User: A lone tryptophan sits among the helices of a binding site on a DUF559 domain-containing protein from an Actinomycetes bacterium. I have that protein and a 78-residue minibinder.

Target: MTSLARTIVDIARTCDLPTALVAAESALSQDLVQRGDWDEVLDQLPRWPGVNLAQRSLELATPDCADPLLSWCRGLFLTLGLPNPLCAVSVSHQEHAVGRFDFVWPDQAVMVMLDRTDATTEVQLRRLRDLRKQEDLMRMQGYIVLTVTTHELIHQARDVVARINAALTRAAA

Starting binder: SPEDALEEFKKSYKEAMKRMKSSDSVESLEKNFADQVQNYVKAVAFYDEDSKEFKEAKDIMQKFENEFFKKIKELDER

A model of the two together, with the target as the first chain:
Amino acid sequence: MTSLARTIVDIARTCDLPTALVAAESALSQDLVQRGDWDEVLDQLPRWPGVNLAQRSLELATPDCADPLLSWCRGLFLTLGLPNPLCAVSVSHQEHAVGRFDFVWPDQAVMVMLDRTDATTEVQLRRLRDLRKQEDLMRMQGYIVLTVTTHELIHQARDVVARINAALTRAAA
Amino acid sequence: SPEDALEEFKKSYKEAMKRMKSSDSVESLEKNFADQVQNYVKAVAFYDEDSKEFKEAKDIMQKFENEFFKKIKELDER
Repeated sequence: MTSLARTIVDIARTCDLPTALVAAESALSQDLVQRGDWDEVLDQLPRWPGVNLAQRSLELATPDCADPLLSWCRGLFLTLGLPNPLCAVSVSHQEHAVGRFDFVWPDQAVMVMLDRTDATTEVQLRRLRDLRKQEDLMRMQGYIVLTVTTHELIHQARDVVARINAALTRAAA
Repeated sequence: SPEDALEEFKKSYKEAMKRMKSSDSVESLEKNFADQVQNYVKAVAFYDEDSKEFKEAKDIMQKFENEFFKKIKELDER
């Protein structure tokens, strides 16, 4: 018999990191598991294939990343060697709720936004203008702001990661 | 096309649900989950988060996740 915590560990032992984070973060964000639940499972399986990888993978899981797309993207970034970003960061400035930022590396002052389809409604156009204003504020604070599409991540992952890594390296210099 | 990717995801969801009902293998259920993650990401690649299409695909993915969690609980109780 397999509990949900055991199943999440098994996914993390046998699947790639993006898949493991989707499973773990969906369960965490829905309060279906706690970290202690899979920590107990890992303690019981010290010599199983992939158990050390599963432990490292599940340490990266966060309840803050409650969108399967964002979980998947963060897992891909980490698989391809980027440092761990914050995801789904909400920003307020002087009591203004400005927007969310998909991925942020605060130590390097780099952020990545997933590009959206073109806005077509008046509400969508206003939201896009507000987001662009906040992105400009972040650039004024020294942030490098990159925009990538999910399509690029799926089909040109190495090129996207190279762009992000170049930004991270340039900011560190 | 973006419309084709969403329709393929809806078809794959129906197939994944059928496989889930017929499976008693946790390993098969885990593979089914991994496959649907990939299918979901491809389906939403071109849609804005506020779009009807993204919201529909996300709802379908969440329904699949909930049935997966339910199926695992059922197998645990047997």

Advisor: That tryptophan is target W72, which meets binder V41. All structures and binding effects here are computed, and none is an experimental finding.

User: Binder V26 in helix 2 grazes target T7. In helix 3, I72 rests on target S3 and T7, and D76 on S3. Is V26S, I72L, D76L predicted to outperform the start?

Advisor: No, it falls far short. No reliable pose emerges, so the cause is unclear.

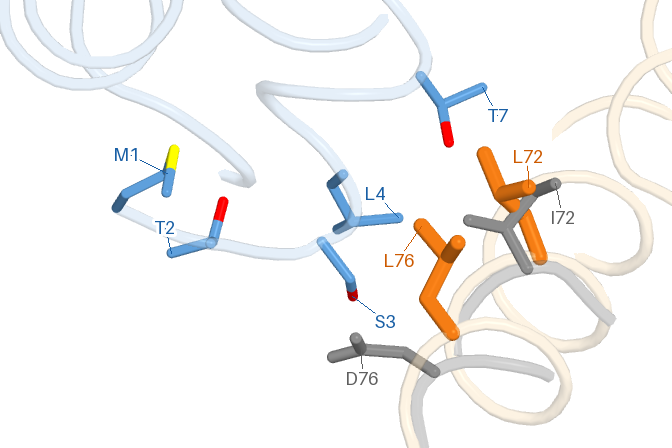
Binder I72L and D76L near target S3, L4 and T7, with old side chains gray, new ones orange and target residues blue. The close-ups each come from a single predicted structure, whose polar contacts are dashed; the discussion ignores those that don't recur across predictions.

User: In helix 2, F33 covers target T19, V22 and A23, and F46 meets target H151. In helix 3, F69 sits against target L4, S26, A27 and L32. Is F33M, F46N, F69V worth pursuing?

Advisor: No, predicted binding is far worse, with no dependable pose. Removing three aromatic rings plausibly costs too much nonpolar packing.

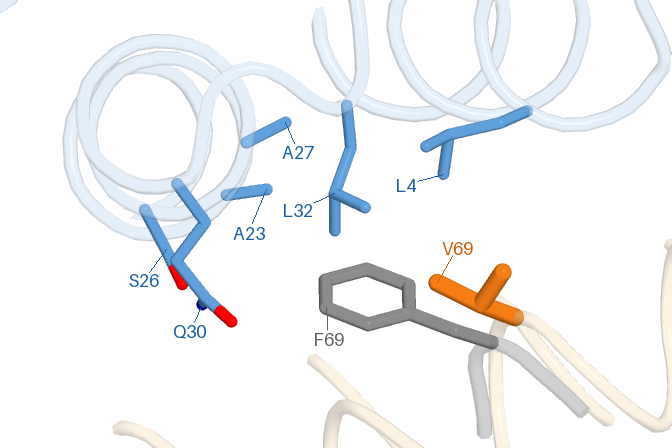
Binder F69V beside target L4, S26, A27 and L32.

User: F33W, V37F, F46R changes two of those rings and V37, which touches target V22 from helix 2. Is it a gain, a loss or neutral?

Advisor: A large predicted loss. The model cannot place the binder with confidence. Enlarging neighbours 33 and 37 together may crowd the interface.

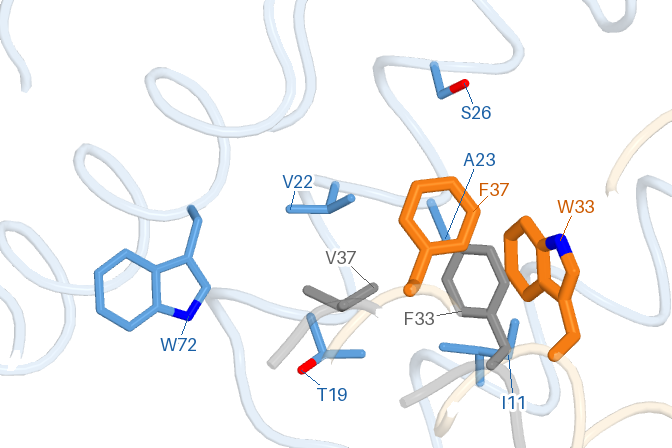
Binder F33W and V37F near target T19, V22 and A23.

User: Loop residue D48 lies against target R116 and T117, while I72 and D76 meet target S3. Is binding impaired by D48S, I72K, D76S?

Advisor: Yes, heavily in the prediction. Binder K72 forms a salt bridge with target D10, but S48 makes only glancing contact and S76 nothing steady. Binder E30, F33 and F54 also lose packing, which the new charge pair apparently cannot offset.

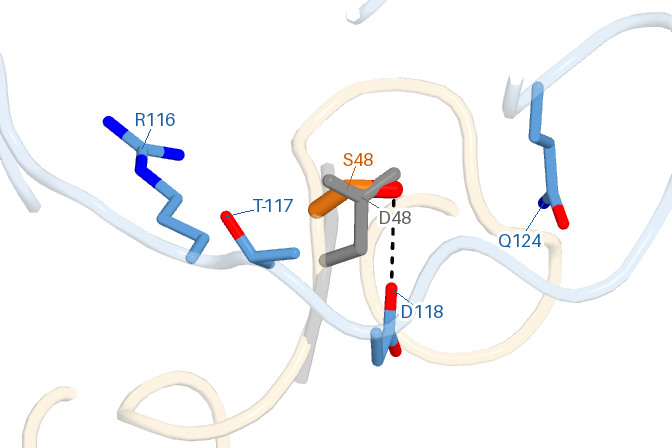
Binder D48S near target R116, T117, D118 and Q124.

User: N66 in helix 3 brushes target Q30, near where F69 meets target L32 and I72 meets target T7. Does N66L, F69L, I72T impair binding?

Advisor: Yes, predicted binding drops sharply and the pose is uncertain. A smaller residue at 69 and a more polar one at 72 may weaken this helix's nonpolar face.

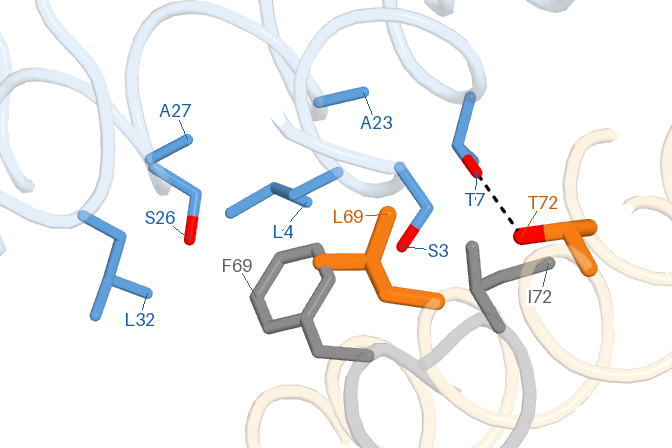
Binder F69L and I72T near target L4, T7, A27 and L32.

User: F54 in helix 3 rests on target L69, with F33 over target V22 and D76 by target S3. Does F33L, F54M, D76P outperform the start?

Advisor: No, it is predicted to underperform. All three new residues only skim the target, despite a new salt bridge from binder R78 to target D10. Leucine and methionine probably cover less surface than the rings, and proline may disturb the helix end.

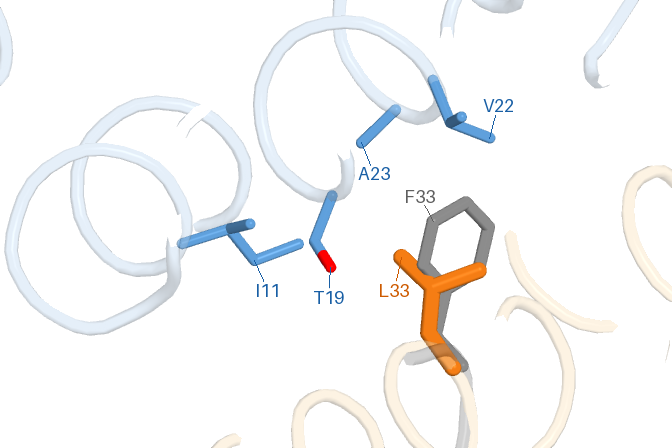
Binder F33L near target I11, T19, V22 and A23.

User: In helix 2, V37 meets target V22 and V44 meets target L69. F68 in helix 3 covers target T7 and I11. Is V37A, V44L, F68I worth pursuing?

Advisor: No, it is expected to bind far worse, and no trustworthy pose appears. All three stay nonpolar, suggesting that size and shape matter too.

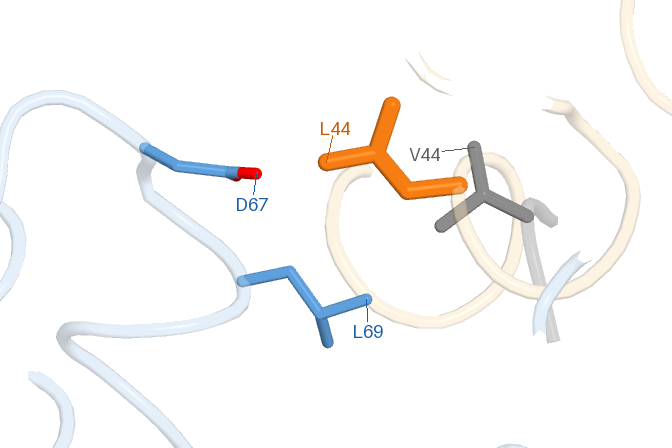
Binder V44L beside target D67 and L69.

User: E30 in helix 2 touches target I11 but lies near the like-charged target D10. V26 grazes target T7, and F54 meets target L69. How would you label V26R, E30I, F54Y?

Advisor: A large predicted gain, and all three carry forward. Binder R26 lies along target R6 and T7 and hydrogen-bonds to T7, despite R6's positive charge. I30 contacts target T7, D10 and I11, while Y54 keeps target L69 and hydrogen-bonds to target D67. Relieving acid-acid repulsion and adding hydrogen bonds probably help, though no substitution is isolated.

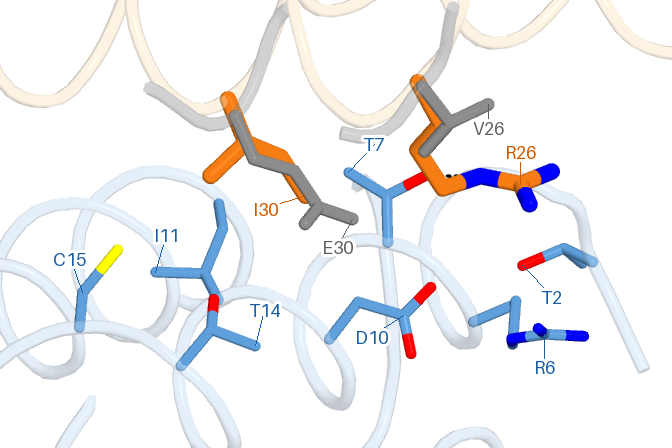
Binder E30I and V26R near target R6, T7, D10 and I11.

User: Q62 in helix 3 brushes target Q30, while F33 meets target T19, V22 and A23, and D76 meets target S3. Is the best design so far impaired by F33V, Q62R, D76Y?

Advisor: Yes, severely in the model. Binder R62 hydrogen-bonds to the backbone of target A66, but Y76 hardly reaches S3 and V33 has no steady contact. Valine seems too short to replace the ring.

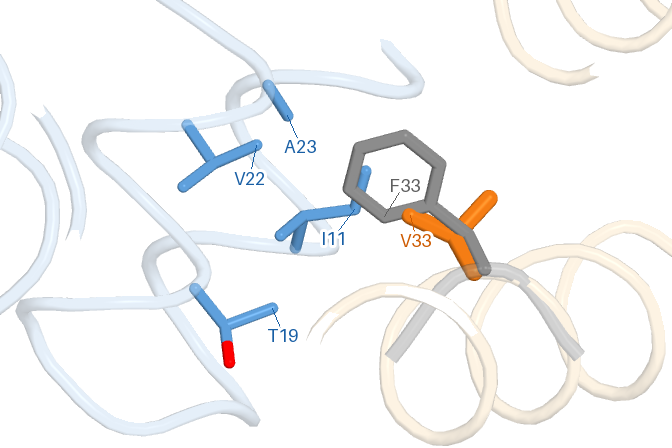
Binder F33V near target T19, V22 and A23.

User: Q38 in helix 2 grazes target W72, M61 in helix 3 grazes target P68, and F68 covers target T7 and I11. Does Q38D, M61R, F68Y impair binding?

Advisor: Yes, predicted binding is weaker. Binder D38 loses touch, R61 stays peripheral, and Y68 keeps T7 but not I11. Binder R26 and I30 also lose packing against T7, so the added hydroxyl may unsettle this cluster.

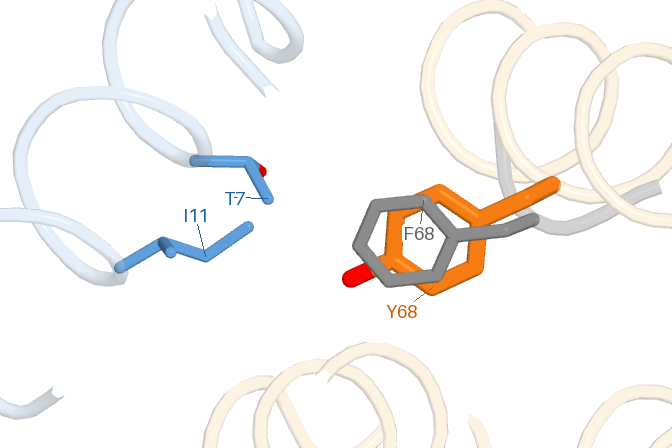
Binder F68Y beside target T7 and I11.

User: V41 in helix 2 touches target L69, W72 and I154, loop residue Y47 brushes target D118, and F69 meets target L4, S26, A27 and L32. Does V41L, Y47H, F69E outperform the best design so far?

Advisor: No, it is predicted to do much worse. Binder E69 hydrogen-bonds to target S26 and Q30, as does H47's backbone to target T150, but L41 and V44 lose target L69. Placing a carboxylate between two leucines is probably costly too.

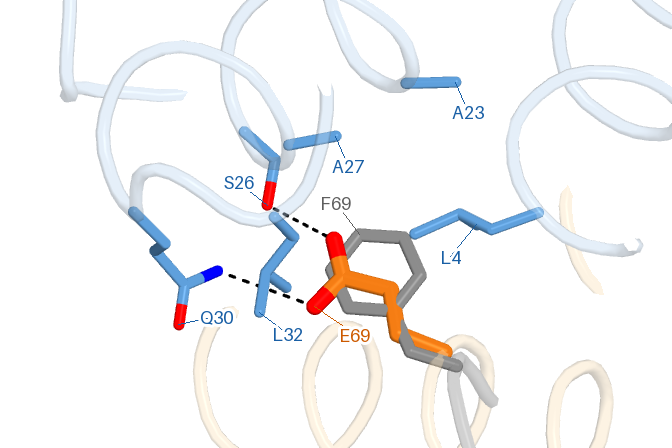
Binder F69E near target L4, S26, Q30 and L32.

User: R26 hydrogen-bonds to target T7, D48 now only skims target R116 and A119, and F69 occupies its patch by target L4. Is R26L, D48E, F69L worth pursuing?

Advisor: No, modelled binding is far worse, with no convincing pose. Leucine can neither make arginine's hydrogen bond nor match phenylalanine's flat face, and either could matter.

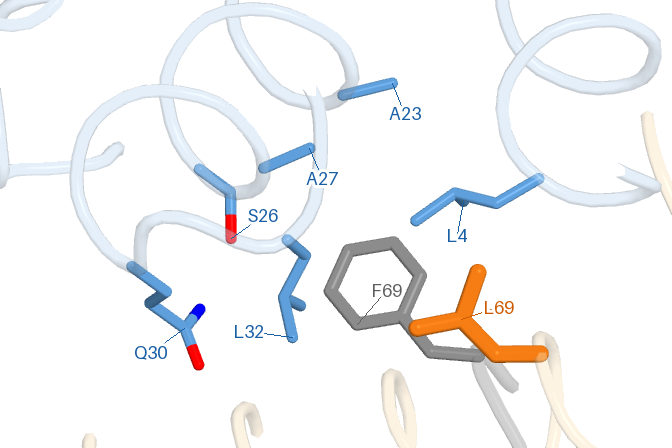
Binder F69L near target L4, S26, A27 and L32.

User: In the loop, Y47 grazes target D118 and S51 grazes target Q124, while F68 covers target T7 and I11. Is Y47R, S51E, F68L a gain, a loss or neutral?

Advisor: A large predicted loss. Binder R47 makes a backbone hydrogen bond with target R116 and E51 stays marginal. L68 holds no steady contact, and binder R26 and I30 lose packing against T7, suggesting that phenylalanine supports its neighbours.

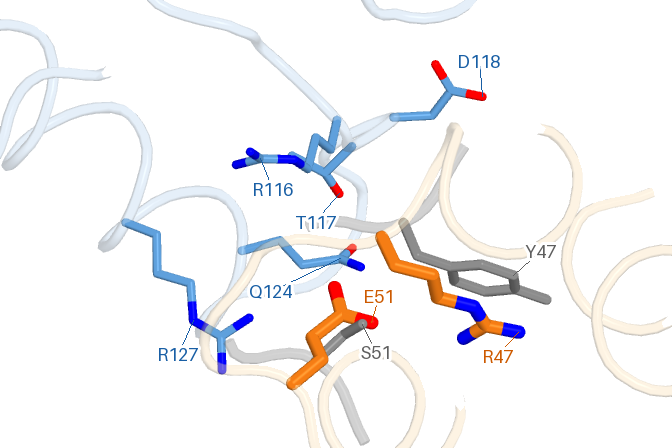
Binder Y47R and S51E near target R116, T117, D118 and Q124.

User: A45 in helix 2 touches target T150, Y54 engages target D67 and L69, and F69 meets target L4, S26, A27 and L32. Is binding impaired by A45K, Y54A, F69Y?

Advisor: Yes, greatly in the prediction. Binder K45 shifts to target I154, and Y69 hydrogen-bonds to target S26 but gives up A27. A54 loses both partners, so removing that ring is a plausible contributor.

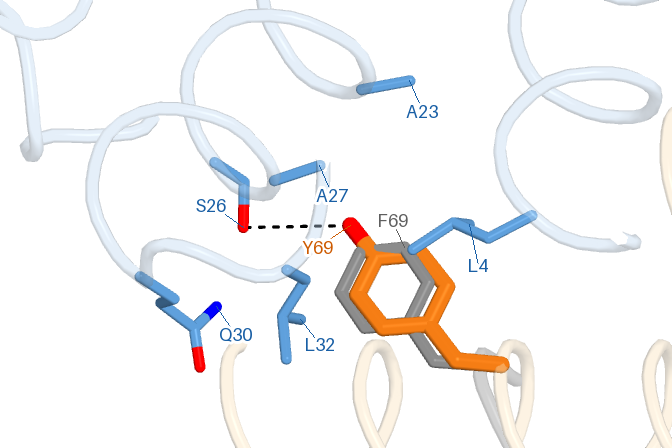
Binder F69Y near target L4, S26, A27 and L32.

User: A45 meets target T150, D48 skims target R116 and A119, and I72 rests on target S3, L4 and T7. Does A45Y, D48S, I72V impair binding?

Advisor: No, predicted binding is left about intact, and the best design so far stands. Binder V72 keeps isoleucine's partners, and S48 makes only light contact. Y45 reaches target H151 and I154 and hydrogen-bonds to H151, but binder F46 and Y54 lose packing, so the effects may cancel.

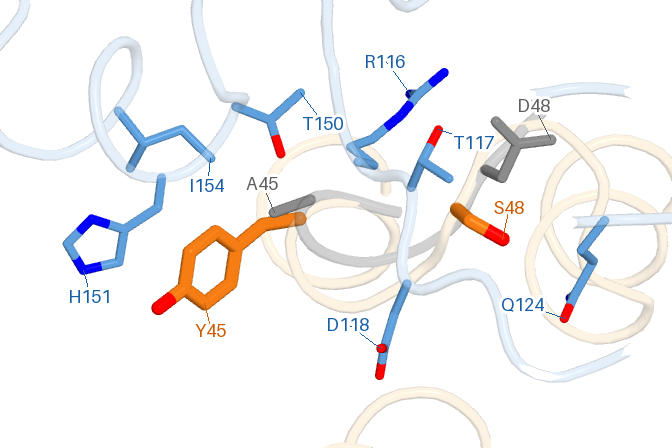
Binder A45Y and D48S near target R116, T150, H151 and I154.

User: Y40 in helix 2 covers target P68 and L69, with A45 at target T150 and D48 near target R116. Does Y40F, A45S, D48S outperform the best design so far?

Advisor: Yes, it is predicted to bind better, and all three carry forward. Binder F40 keeps the same partners without the hydroxyl. S45 touches target I154 and hydrogen-bonds to target H155, while S48 hydrogen-bonds to target D118. Small hydroxyl side chains may suit these polar edges, but D48S also appears in a worse and an unchanged design, so context seems to matter.

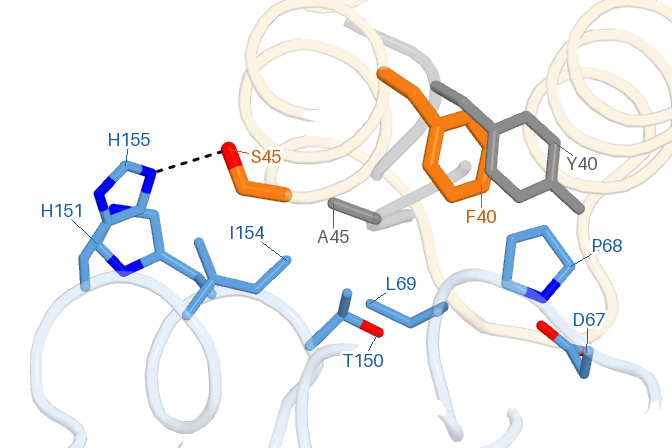
Binder A45S and Y40F near target P68, L69, I154 and H155.

User: Y47's backbone now hydrogen-bonds to target T150. In helix 3, K58 forms a salt bridge with target D67 near the like-charged R100, and E65 hydrogen-bonds to target S26. Is Y47L, K58H, E65Q worth pursuing?

Advisor: Not for binding, which is predicted to be about unchanged, so these are not kept. Binder L47 retains the backbone bond, H58 hydrogen-bonds to D67, and Q65 only brushes S26. Losing the salt bridge may be balanced by less repulsion from R100.

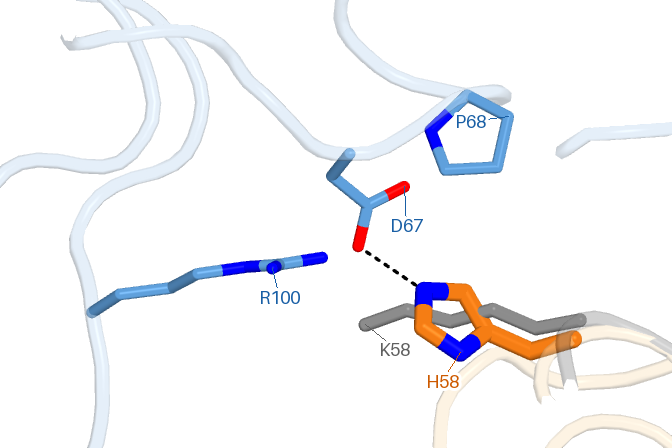
Binder K58H near target D67, P68 and R100.

User: Which design is best overall?

Advisor: The one carrying V26R, E30I, Y40F, A45S, D48S and F54Y. Its modelled interface is confident, and it is predicted to bind far better than the start.

Final binder: SPEDALEEFKKSYKEAMKRMKSSDSRESLIKNFADQVQNFVKAVSFYSEDSKEYKEAKDIMQKFENEFFKKIKELDER

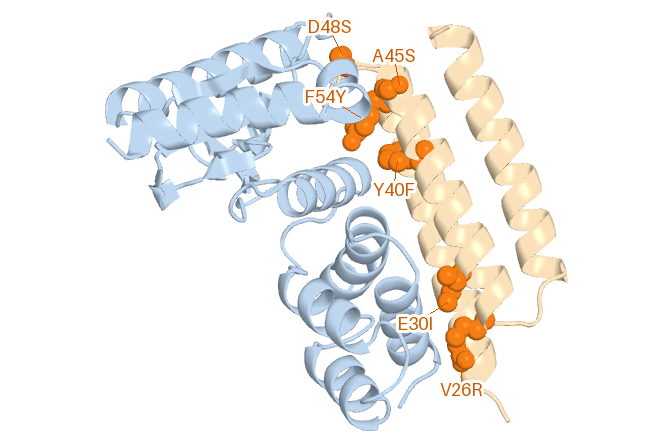
The whole final complex, with the target pale blue, the binder pale orange and side chains that differ from the start as orange spheres.

User: What does this target want from a binder?

Advisor: The predictions favor phenylalanine at binder 33, over target T19 and A23; at 68, over target T7 and I11; and at 69, against target L4, A27 and L32. Every design replacing one fares worse, though always alongside other substitutions. Valines at binder 37, 41 and 44 and rings at 40 and 54 extend the packing across target V22, P68, L69, W72 and I154. Binder 72 suits isoleucine or valine.

Around that core, they favor arginine at binder 26 and a nonpolar residue at 30, near target T7 and D10. Hydroxyls at binder 45, 48 and 54 reach target H155, D118 and D67, and binder E49 pairs with target R100 and R116. They disfavor resizing the three central phenylalanines or making them polar, stripping the ring from 54, and giving up nonpolar packing for a new salt bridge or hydrogen bond.